The target was the TUG ubiquitin-like domain-containing protein from Onchocercidae.

Target sequence: MNSVTVICPNSRRCVVKVTPSTQLRKILEEACLKQGFDISTHHLKHQNHTLDLALPFRLTGLPNNATVEMVQSTNVVGGVPVQIHIALQVCL

Starting antibody Fv, numbered sequentially along each chain: VH: EVKLQQSGAELVKPGASVKLSCTASGFTLTDPYLHWVKQRPGQGLEWIGRINPGNGQAKYDPKFQGKATITVDMYSNIAYLRLTSLTSEDTAVYYCGRPDSERYSILWGAGTTVTVSS VL: DIELTQSPSSVPVTLGESVSISCRSSTSPYNPYYFTVNYWFLQRPGQSPQLLIYYDTNRASGVSDRFSGSGSGTDFTLRISRVEAGDFGVYYCLQQYGGLATFGSGTKLEIK

Here is the predicted structure of the unmutated complex.
């Protein structure tokens, strides 16, 4: 049985069972449900790299029983302030 | 029994303020965000905002910035919605709700009716 | 402001029929670190809302498999198979993005 341990922003740990086909989004979903975090404002990191939530576990390069971090997303896009994101929507 | 108990109906005058309460029973307001929702008579649901009880941080729909303030008192286990500068547009039922992760559902209060009348 | 356009606004239905309700967001926000999640609620007369679907496609506890959610992002749909008497009321979509939420305008499901 494979699992991923998610370290939440409050330092709580959530162990999520996975298969090779499990999408990372499902890992984040389970951790947010169990620990009470808003999925729309969080993402996953591993060793300071942001994980792609659309990938299945087998394609991530994560080791079996990996530990990942749940991190609160900021209101910026790639280090850019939210105001730039809103301005792009207005221009379209 | 896990439950959100909302305060009773309010009849208030235009220009006044009102503070609605939402008391948690059978659990502690320490985990998921608590939300407030408005529904005017015969109209749809409007999301007002939410609060993180752990750090007191609230977020609001832009339409309610300056109108609504959401707070929580962790010791009394009560969440509050304060509405200021009341007008007839504020006449509505106000619901509090929070995720119920054990049941994959939402726990709602029964609603508090606020009537703004001159 | 995100607008959530819900259609139809009202649908008369005979018991046993199937129905689809759609919801469309006015914007398509892109952010690799944020994404939209969508929900469906039913409000029966005089009651608080009931969660039906969360995170786009997951049924809430105790919700019949006659209810299914599909779609994601800016376009999403609730399908109700074999409508029963307990299904009548007003349906609301909700979109959550960046910690904020917006309800759709509502769809009244009523007996034909």
């Amino acid at each position: 049985m494979n699992s991923v341990t998610v370290i939440c922003p409050n330092s709580r740990r959530c162990v999520v069972k996975v298969t090779p086909s499990t999408q990372l989004r499902k890992i984040l979903e389970e951790a947010c449900l169990k620990q009470g975090f808003d999925i729309s404002t969080h993402h996953l990191k591993h060793q300071n790299h942001t994980l792609d939530l659309a990938l299945p576990f087998r394609l991530t390069g994560l080791p079996n029983n990996a530990t990942v971090e749940m991190v609160q997303s900021t209101n910026v896009v790639g280090g850019v302030p939210v105001q730039i994101h809103i301005a792009l929507q207005v221009c379209l | 029994e896990v439950k959100l108990q909302q305060s009773g109906a309010e009849l208030v005058k235009p220009g006044a303020s009102v503070k609605l309460s939402c008391t948690a029973s059978g659990f502690t307001l320490t985990d998921p965000y608590l939300h407030w929702v408005k529904q005017r008579p015969g109209q749809g649901l409007e999301w007002i905002g939410r609060i993180n009880p752990g750090n007191g941080q609230a977020k609001y729909d832009p339409k309610f910035q300056g109108k609504a303030t959401i707070t929580v008192d962790m010791y009394s286990n009560i969440a509050y919605l304060r509405l200021t500068s009341l007008t007839s547009e504020d006449t509505a039922v106000y619901y509090c709700g929070r995720p119920d992760s054990e049941r994959y559902s939402i726990l709602w209060g029964a609603g508090t009716t606020v009537t703004v009348s001159s | 402001d995100i607008e959530l356009t819900q259609s139809p606004s009202s649908v008369p239905v005979t018991l046993g029929e199937s129905v689809s309700i759609s919801c469309r967001s006015s914007t398509s926000p892109y952010n690799p670190y944020y994404f939209t999640v969508n929900y469906w609620f039913l409000q029966r007369p005089g009651q608080s809302p009931q969660l039906l679907i969360y995170y786009d496609t997951n049924r809430a506890s105790g919700v019949s498999d006659r209810f299914s959610g599909s779609g994601s992002g800016t376009d999403f749909t609730l399908r109700i198979s074999r409508v029963e008497a307990g299904d009548f009321g007003v349906y609301y979509c909700l979109q959550q993005y960046g910690g904020l939420a917006t309800f759709g305008s509502g769809t009244k499901l009523e007996i034909k």

All structures and binding changes here were computed, not measured, and reflect how a structure prediction model rated each variant's interface.

## Design 1: light F35L

Light F35L, in CDR-L1, improved predicted binding over the starting design. The phenylalanine had rested against target L28, I39 and L53. With leucine the pose shifted, and the side chain kept I39 and L53 while trading L28 for R25 on the target helix. A smaller, more flexible hydrophobic group may have settled more easily between the helix and the neighbouring loops. The mutation was carried forward.

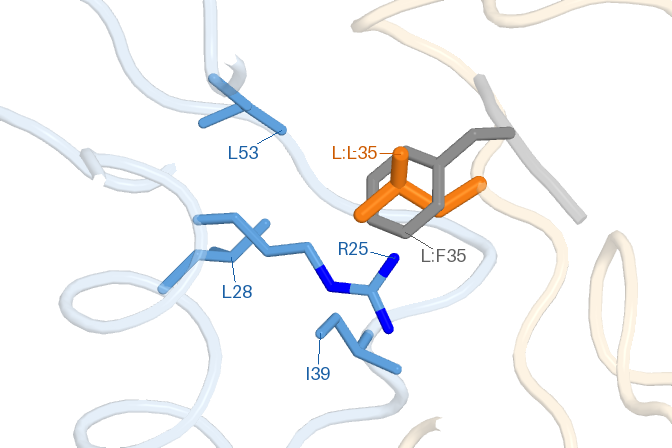
Light F35L with target R25, L28, I39 and L53, showing the old side chain in gray, the new one in orange and the target residues in blue. The close-ups each come from a single predicted structure, whose polar contacts are dashed; the text goes by what most predictions agree on, which may be fewer bonds.

## Design 2: heavy Y33F, light Y34H

With heavy Y33F in CDR-H1 and light Y34H in CDR-L1, the antibody was more likely to bind, by the model, than the best design so far. Heavy F33 lay against target D38 just as the tyrosine had, so that contact did not need the hydroxyl.

Light Y34 had touched target S73, T74, V82 and I84 and hydrogen-bonded to the backbone of T74 and N75. The histidine lost those bonds and sat against S40, T41, S73 and P81. A smaller polar ring may have suited these serine and threonine neighbours, but neither mutation was tested alone. Both were kept.

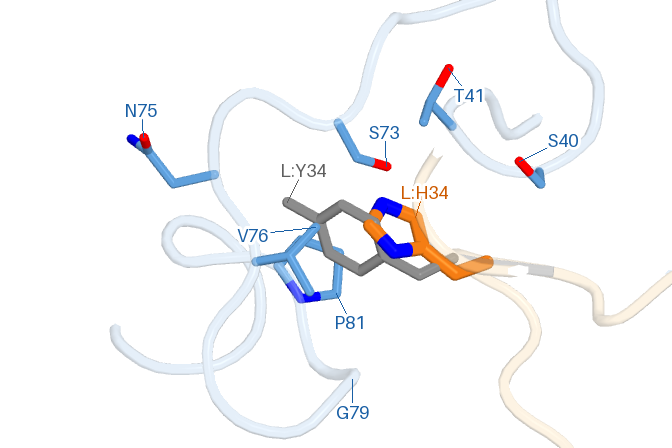
Light Y34H with target S40, T41, S73, N75, V76, G79 and P81.

## Design 3: light D56L, light G98K

Pairing light D56L in CDR-L2 with light G98K in CDR-L3 sharply reduced predicted binding. The model could not place this variant with confidence, leaving its contacts unknown. Light D56 had formed a salt bridge with target R25, which leucine cannot do. Light G98 had only grazed target S40 and T41, but a long, charged lysine could have crowded that loop or altered the shape of CDR-L3. Either mutation might have been responsible, and both were dropped.

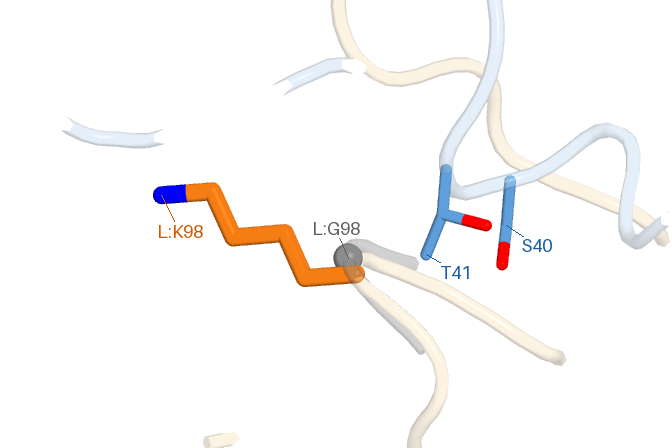
Light G98K with target S40 and T41.

## Design 4: heavy Y104R

Predicted binding improved when heavy Y104R was introduced in CDR-H3. The tyrosine had touched target L33 in the starting design but by now had no consistent partner. Arginine formed a salt bridge with E30 on the target helix.

Nearby, heavy R103 gained contact with target L33 and a hydrogen bond to its backbone, and heavy P32 came to rest on target G36. The new charge pair probably helped hold the heavy chain against the end of the helix. This became the best design so far.

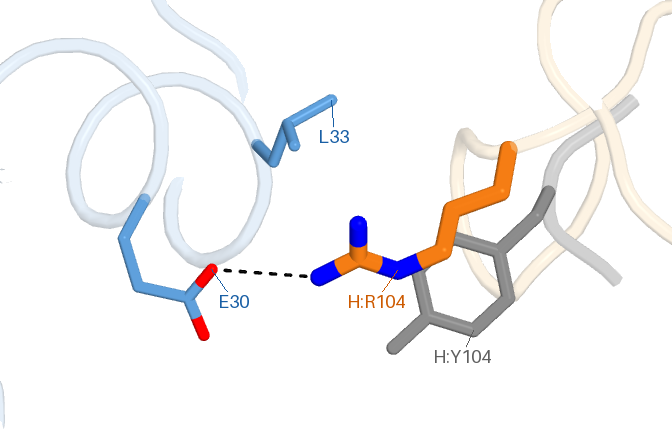
Heavy Y104R with target E30 and L33.

## Design 5: heavy P32F, light Y33F

Heavy P32F in CDR-H1, combined with light Y33F in CDR-L1, made the antibody less likely to bind, by the model. The compact proline had sat against target G36, whereas phenylalanine found no lasting contact. Light Y33 had lain against target H43 and T50 and made a backbone hydrogen bond with S73. Its replacement retained only T50.

The pose moved as well, costing heavy R50 its packing against target D38 and heavy R103 its hold on L33. A bulky ring may have fitted poorly beside G36, though the two mutations could not be separated. Neither was kept.

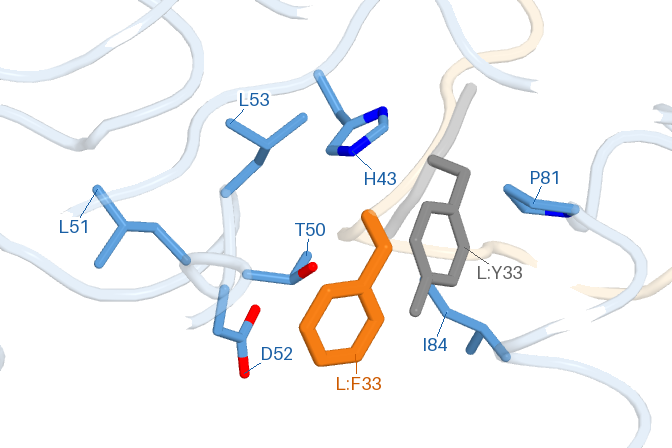
Light Y33F with target H43, T50, L51, D52, L53, P81 and I84.

## Design 6: light Y55R, light D56W

The adjacent CDR-L2 mutations light Y55R and D56W left predicted binding far below that of the best design so far. No reliable arrangement of the complex emerged. Light Y55 had spread across target E29, L33 and I39 and made a backbone hydrogen bond with R25, while light D56 paired with the charge of R25. Removing the acid and adding an arginine plausibly turned attraction to R25 into repulsion, and the aromatic cover over L33 and I39 was given up too. Both mutations were discarded.

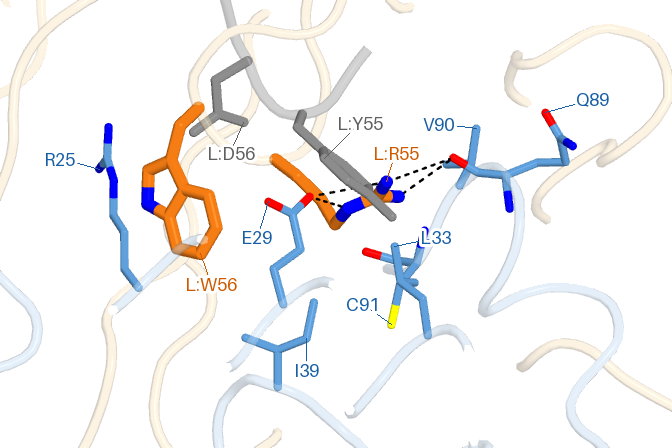
Light Y55R and D56W with target R25, E29, L33, I39, Q89, V90 and C91.

## Design 7: light V37I, light Y55F

Light V37I in CDR-L1 and light Y55F in CDR-L2 together caused a large drop in predicted binding. The direct contacts did not explain it: isoleucine still touched target I39, and phenylalanine kept all the tyrosine's partners, including the backbone hydrogen bond with R25.

Elsewhere, light N58 gained a hydrogen bond to target K26, while heavy R103 lost its bond to the L33 backbone and its contact with G36. An added methyl group or a missing hydroxyl may have nudged the fit enough to loosen CDR-H3. The pair was not carried forward.

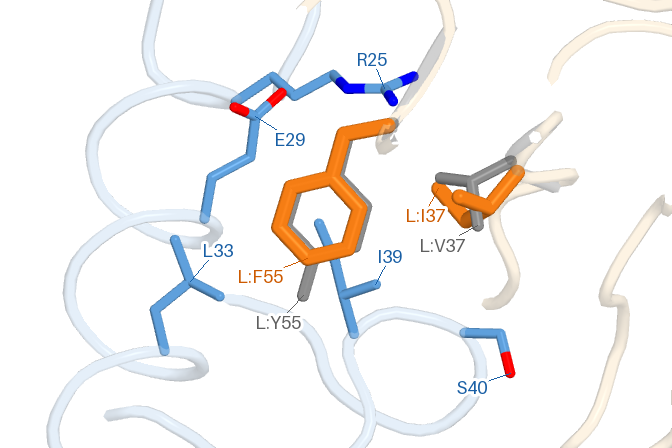
Light Y55F and V37I with target R25, E29, L33, I39 and S40, with the old binder laid onto the new pose.

## Design 8: heavy F33H, light Y33F

A design carrying heavy F33H and light Y33F was less likely to bind, by the model. The histidine in CDR-H1 only brushed target D38, where phenylalanine had made firm contact. Light F33 this time kept target H43, T50 and the backbone hydrogen bond with S73, and added I84. Heavy R103, however, came away from target L33 and G36.

The smaller heavy-chain ring may have supported the D38 contact less well. Still, light Y33F appeared in design 5 too, so a cost from losing its hydroxyl could not be excluded. Both were dropped.

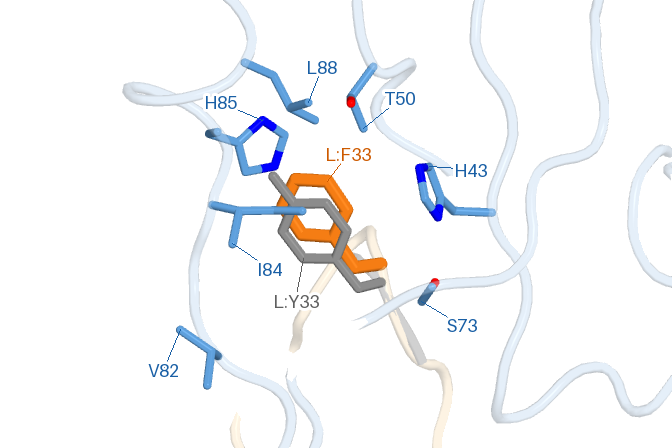
Light Y33F with target H43, T50, S73, V82, I84, H85 and L88.

## Design 9: heavy P32D, heavy R103N

Predicted binding fell steeply with heavy P32D in CDR-H1 and heavy R103N in CDR-H3. The model was left unsure how the antibody would sit. Both original residues had touched target G36, and R103 had also lain against L33 and hydrogen-bonded to its backbone.

The end of a helix exposes carbonyl oxygens that suit a long, positive donor such as arginine. Asparagine may have been too short to reach them, and an aspartate near them and target D38 could have been repelled. Neither mutation was retained.

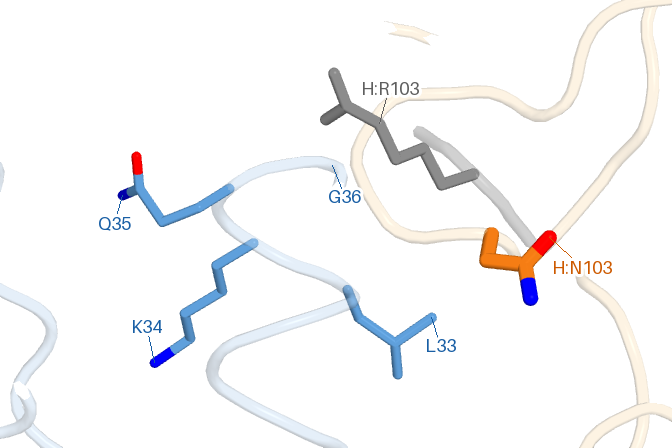
Heavy R103N with target L33, K34, Q35 and G36.

## Design 10: light Y97M

Light Y97M, in CDR-L3, left predicted binding essentially unchanged. The tyrosine had leaned on target G79, and methionine made only a glancing contact with S40. Meanwhile light Y30 gained contact with target L53 and hydrogen bonds to the backbone of L53 and A54. Either these offset the loss or the ring had contributed little. The best design so far stayed as it was.

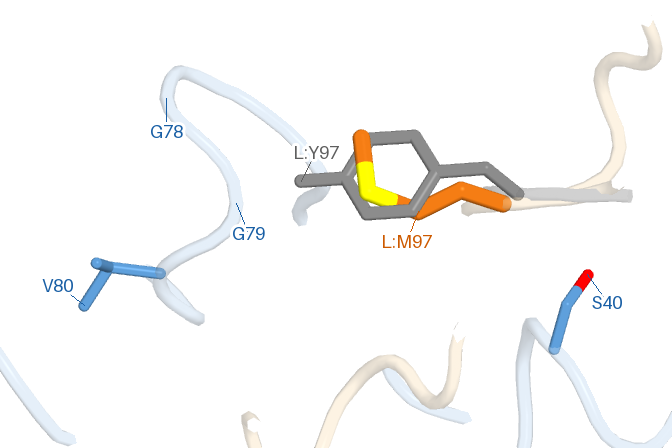
Light Y97M with target S40, G78, G79 and V80.

## Design 11: light L35D, light Y55M

After light L35D in CDR-L1 and light Y55M in CDR-L2, the antibody was much less likely to bind, by the model. Its position on the target could not be predicted reliably. Both original side chains had touched target I39, with light L35 also covering L53 and light Y55 covering L33. Aspartate would be costly to bury among these hydrophobic residues, even with target R25 nearby, and methionine lacks the broad face of a ring. Both may have contributed, and both were set aside.

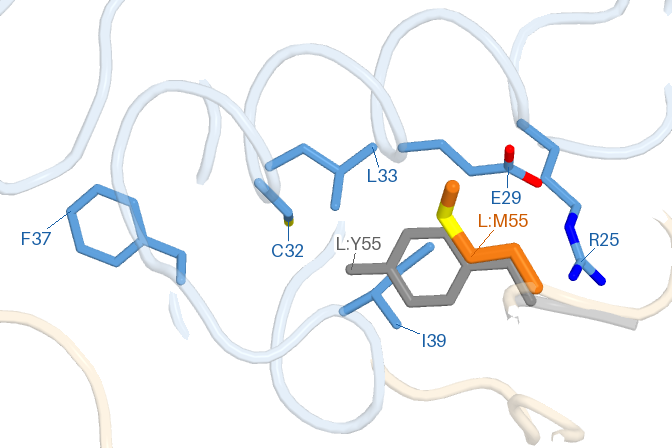
Light Y55M with target R25, E29, C32, L33, F37 and I39, with the variant laid onto the earlier design's pose.

## Design 12: light Y54W

Light Y54W, at the framework position just before CDR-L2, greatly reduced predicted binding. Tryptophan touched target L33 as tyrosine had, but the pose shifted. Light Y55 lost L33, and heavy R103 lost both G36 and its bond to the L33 backbone, while light N58 gained a hydrogen bond to target K26. The larger ring probably displaced its neighbours around L33, where the two chains met. The tyrosine was retained.

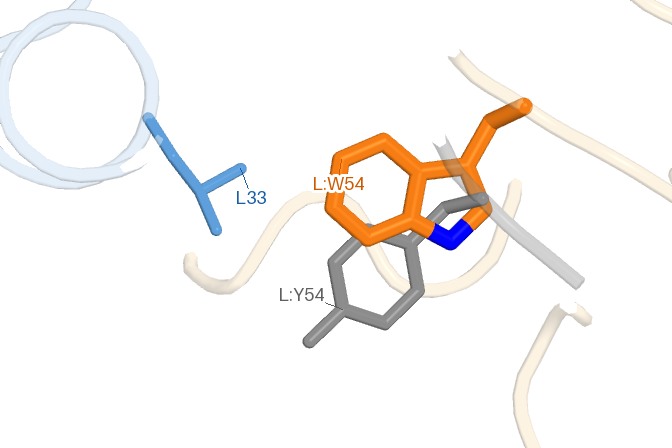
Light Y54W with target L33.

## Design 13: light P32T, light Y97D

Combining light P32T in CDR-L1 with light Y97D in CDR-L3 improved predicted binding. The contacts offered little explanation. Proline had just grazed target L53, and threonine had no regular partner. Aspartate gave up the tyrosine's contact with target G79 and only skimmed S40.

Replacing proline may have relaxed CDR-L1, or a small polar residue may have suited the edge of CDR-L3, but neither mutation was isolated. Together with design 10, the result suggested that the G79 contact was dispensable. This became the best design so far.

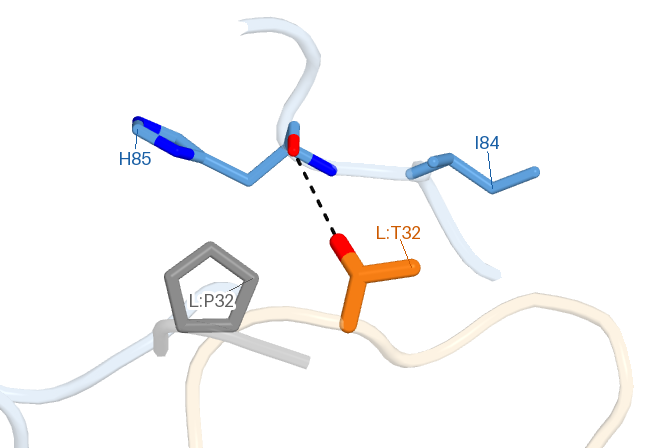
Light P32T with target I84 and H85, with the old binder laid onto the new pose.

## Design 14: light N58D

The CDR-L2 mutation light N58D made the antibody far less likely to bind, by the model. Asparagine had lightly touched target K26 and E29. Aspartate formed a salt bridge with K26 but also brought its negative charge close to E29.

The pose changed, with light T32 picking up target D52 and A54 and light Y33 reaching L51, while heavy R103 lost its hydrogen bonds to the backbone of L33 and K34. Repulsion from E29 and the loosened CDR-H3 probably outweighed the new contacts. The mutation was dropped.

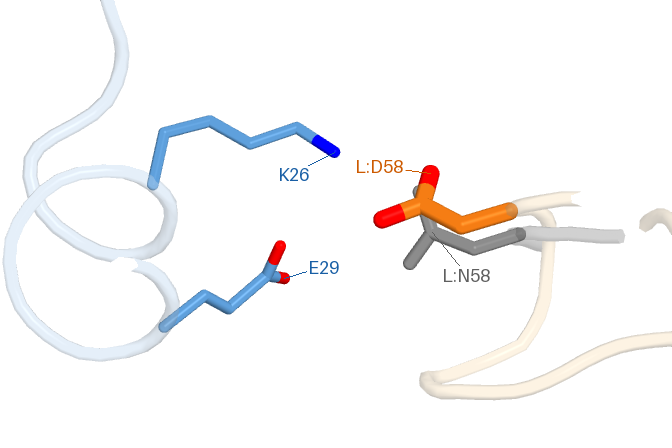
Light N58D with target K26 and E29.

## Design 15: light N31Q, light Y33H

Light N31Q and Y33H, both in CDR-L1, reduced predicted binding. Light position 31 merely exchanged a faint contact with target V82 for one with N75. At light position 33, histidine kept target T50 and the backbone hydrogen bond with S73 and added one with H43, but lost I86.

The pose shifted, and light N58 bonded to target K26 as heavy R103 lost G36 and its bond to the K34 backbone. That loss may have mattered more than the added hydrogen bonds, though it could not be assigned to either mutation. Neither was kept.

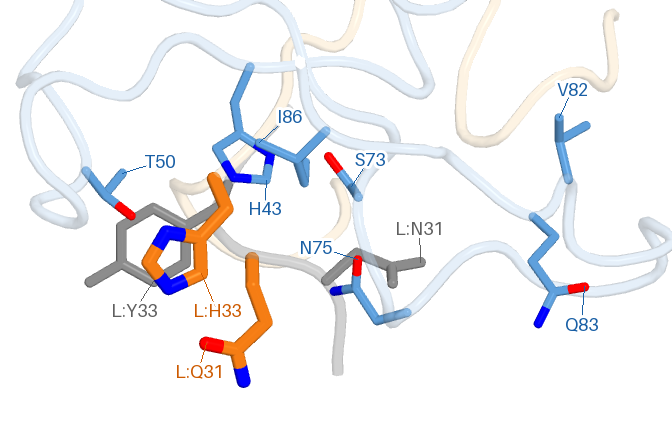
Light Y33H and N31Q with target H43, T50, S73, N75, V82, Q83 and I86.

## The best design

Design 13 was the best overall, with a confidently modelled interface and predicted binding greatly improved over the start. It carried heavy Y33F and Y104R and light P32T, Y34H, F35L and Y97D.

Final sequence: VH: EVKLQQSGAELVKPGASVKLSCTASGFTLTDPFLHWVKQRPGQGLEWIGRINPGNGQAKYDPKFQGKATITVDMYSNIAYLRLTSLTSEDTAVYYCGRPDSERRSILWGAGTTVTVSS VL: DIELTQSPSSVPVTLGESVSISCRSSTSPYNTYHLTVNYWFLQRPGQSPQLLIYYDTNRASGVSDRFSGSGSGTDFTLRISRVEAGDFGVYYCLQQDGGLATFGSGTKLEIK

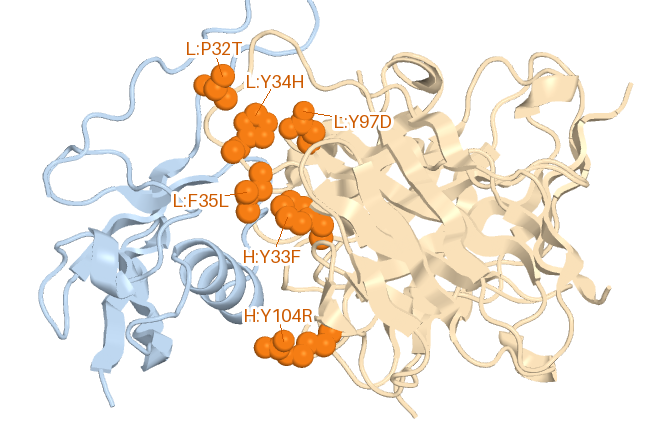
The whole final complex, with the target in pale blue, the binder in pale orange and the side chains that differ from the start as orange spheres.

## What the target wants from a binder

The predictions favored a binder that gripped the target's R25–Q35 helix and the loop following it. Target L33, I39 and L53 were best served by closely fitted hydrophobic side chains: leucine at light 35, valine at light 37 and tyrosines at light 54 and 55. Complementary charges surrounded them, with light D56 at target R25, heavy R104 at E30 and heavy R50 at D38. Heavy F33 and light Q96 also met D38, heavy P32 sat against G36, and light G98 and G99 made backbone hydrogen bonds with S40. Farther out, light Y33 reached target T50, S73 and I86.

The model also favored a long hydrogen-bond donor at the end of the helix, supplied by heavy R103 at the backbone of target L33 and K34. Every design with reduced predicted binding that could still be placed confidently had lost part of this arginine's hold.

The clearest changes to avoid were extra bulk at light 54 and an acid at light 58, beside target E29. Evidence from paired mutations also argued against removing the acid facing R25, putting a charge against I39 and L53, or replacing heavy P32, heavy R103, light Y33 or light Y55. Light position 97 was more forgiving, and the predictions favored preserving the fit around target L33 over adding contacts at the rim.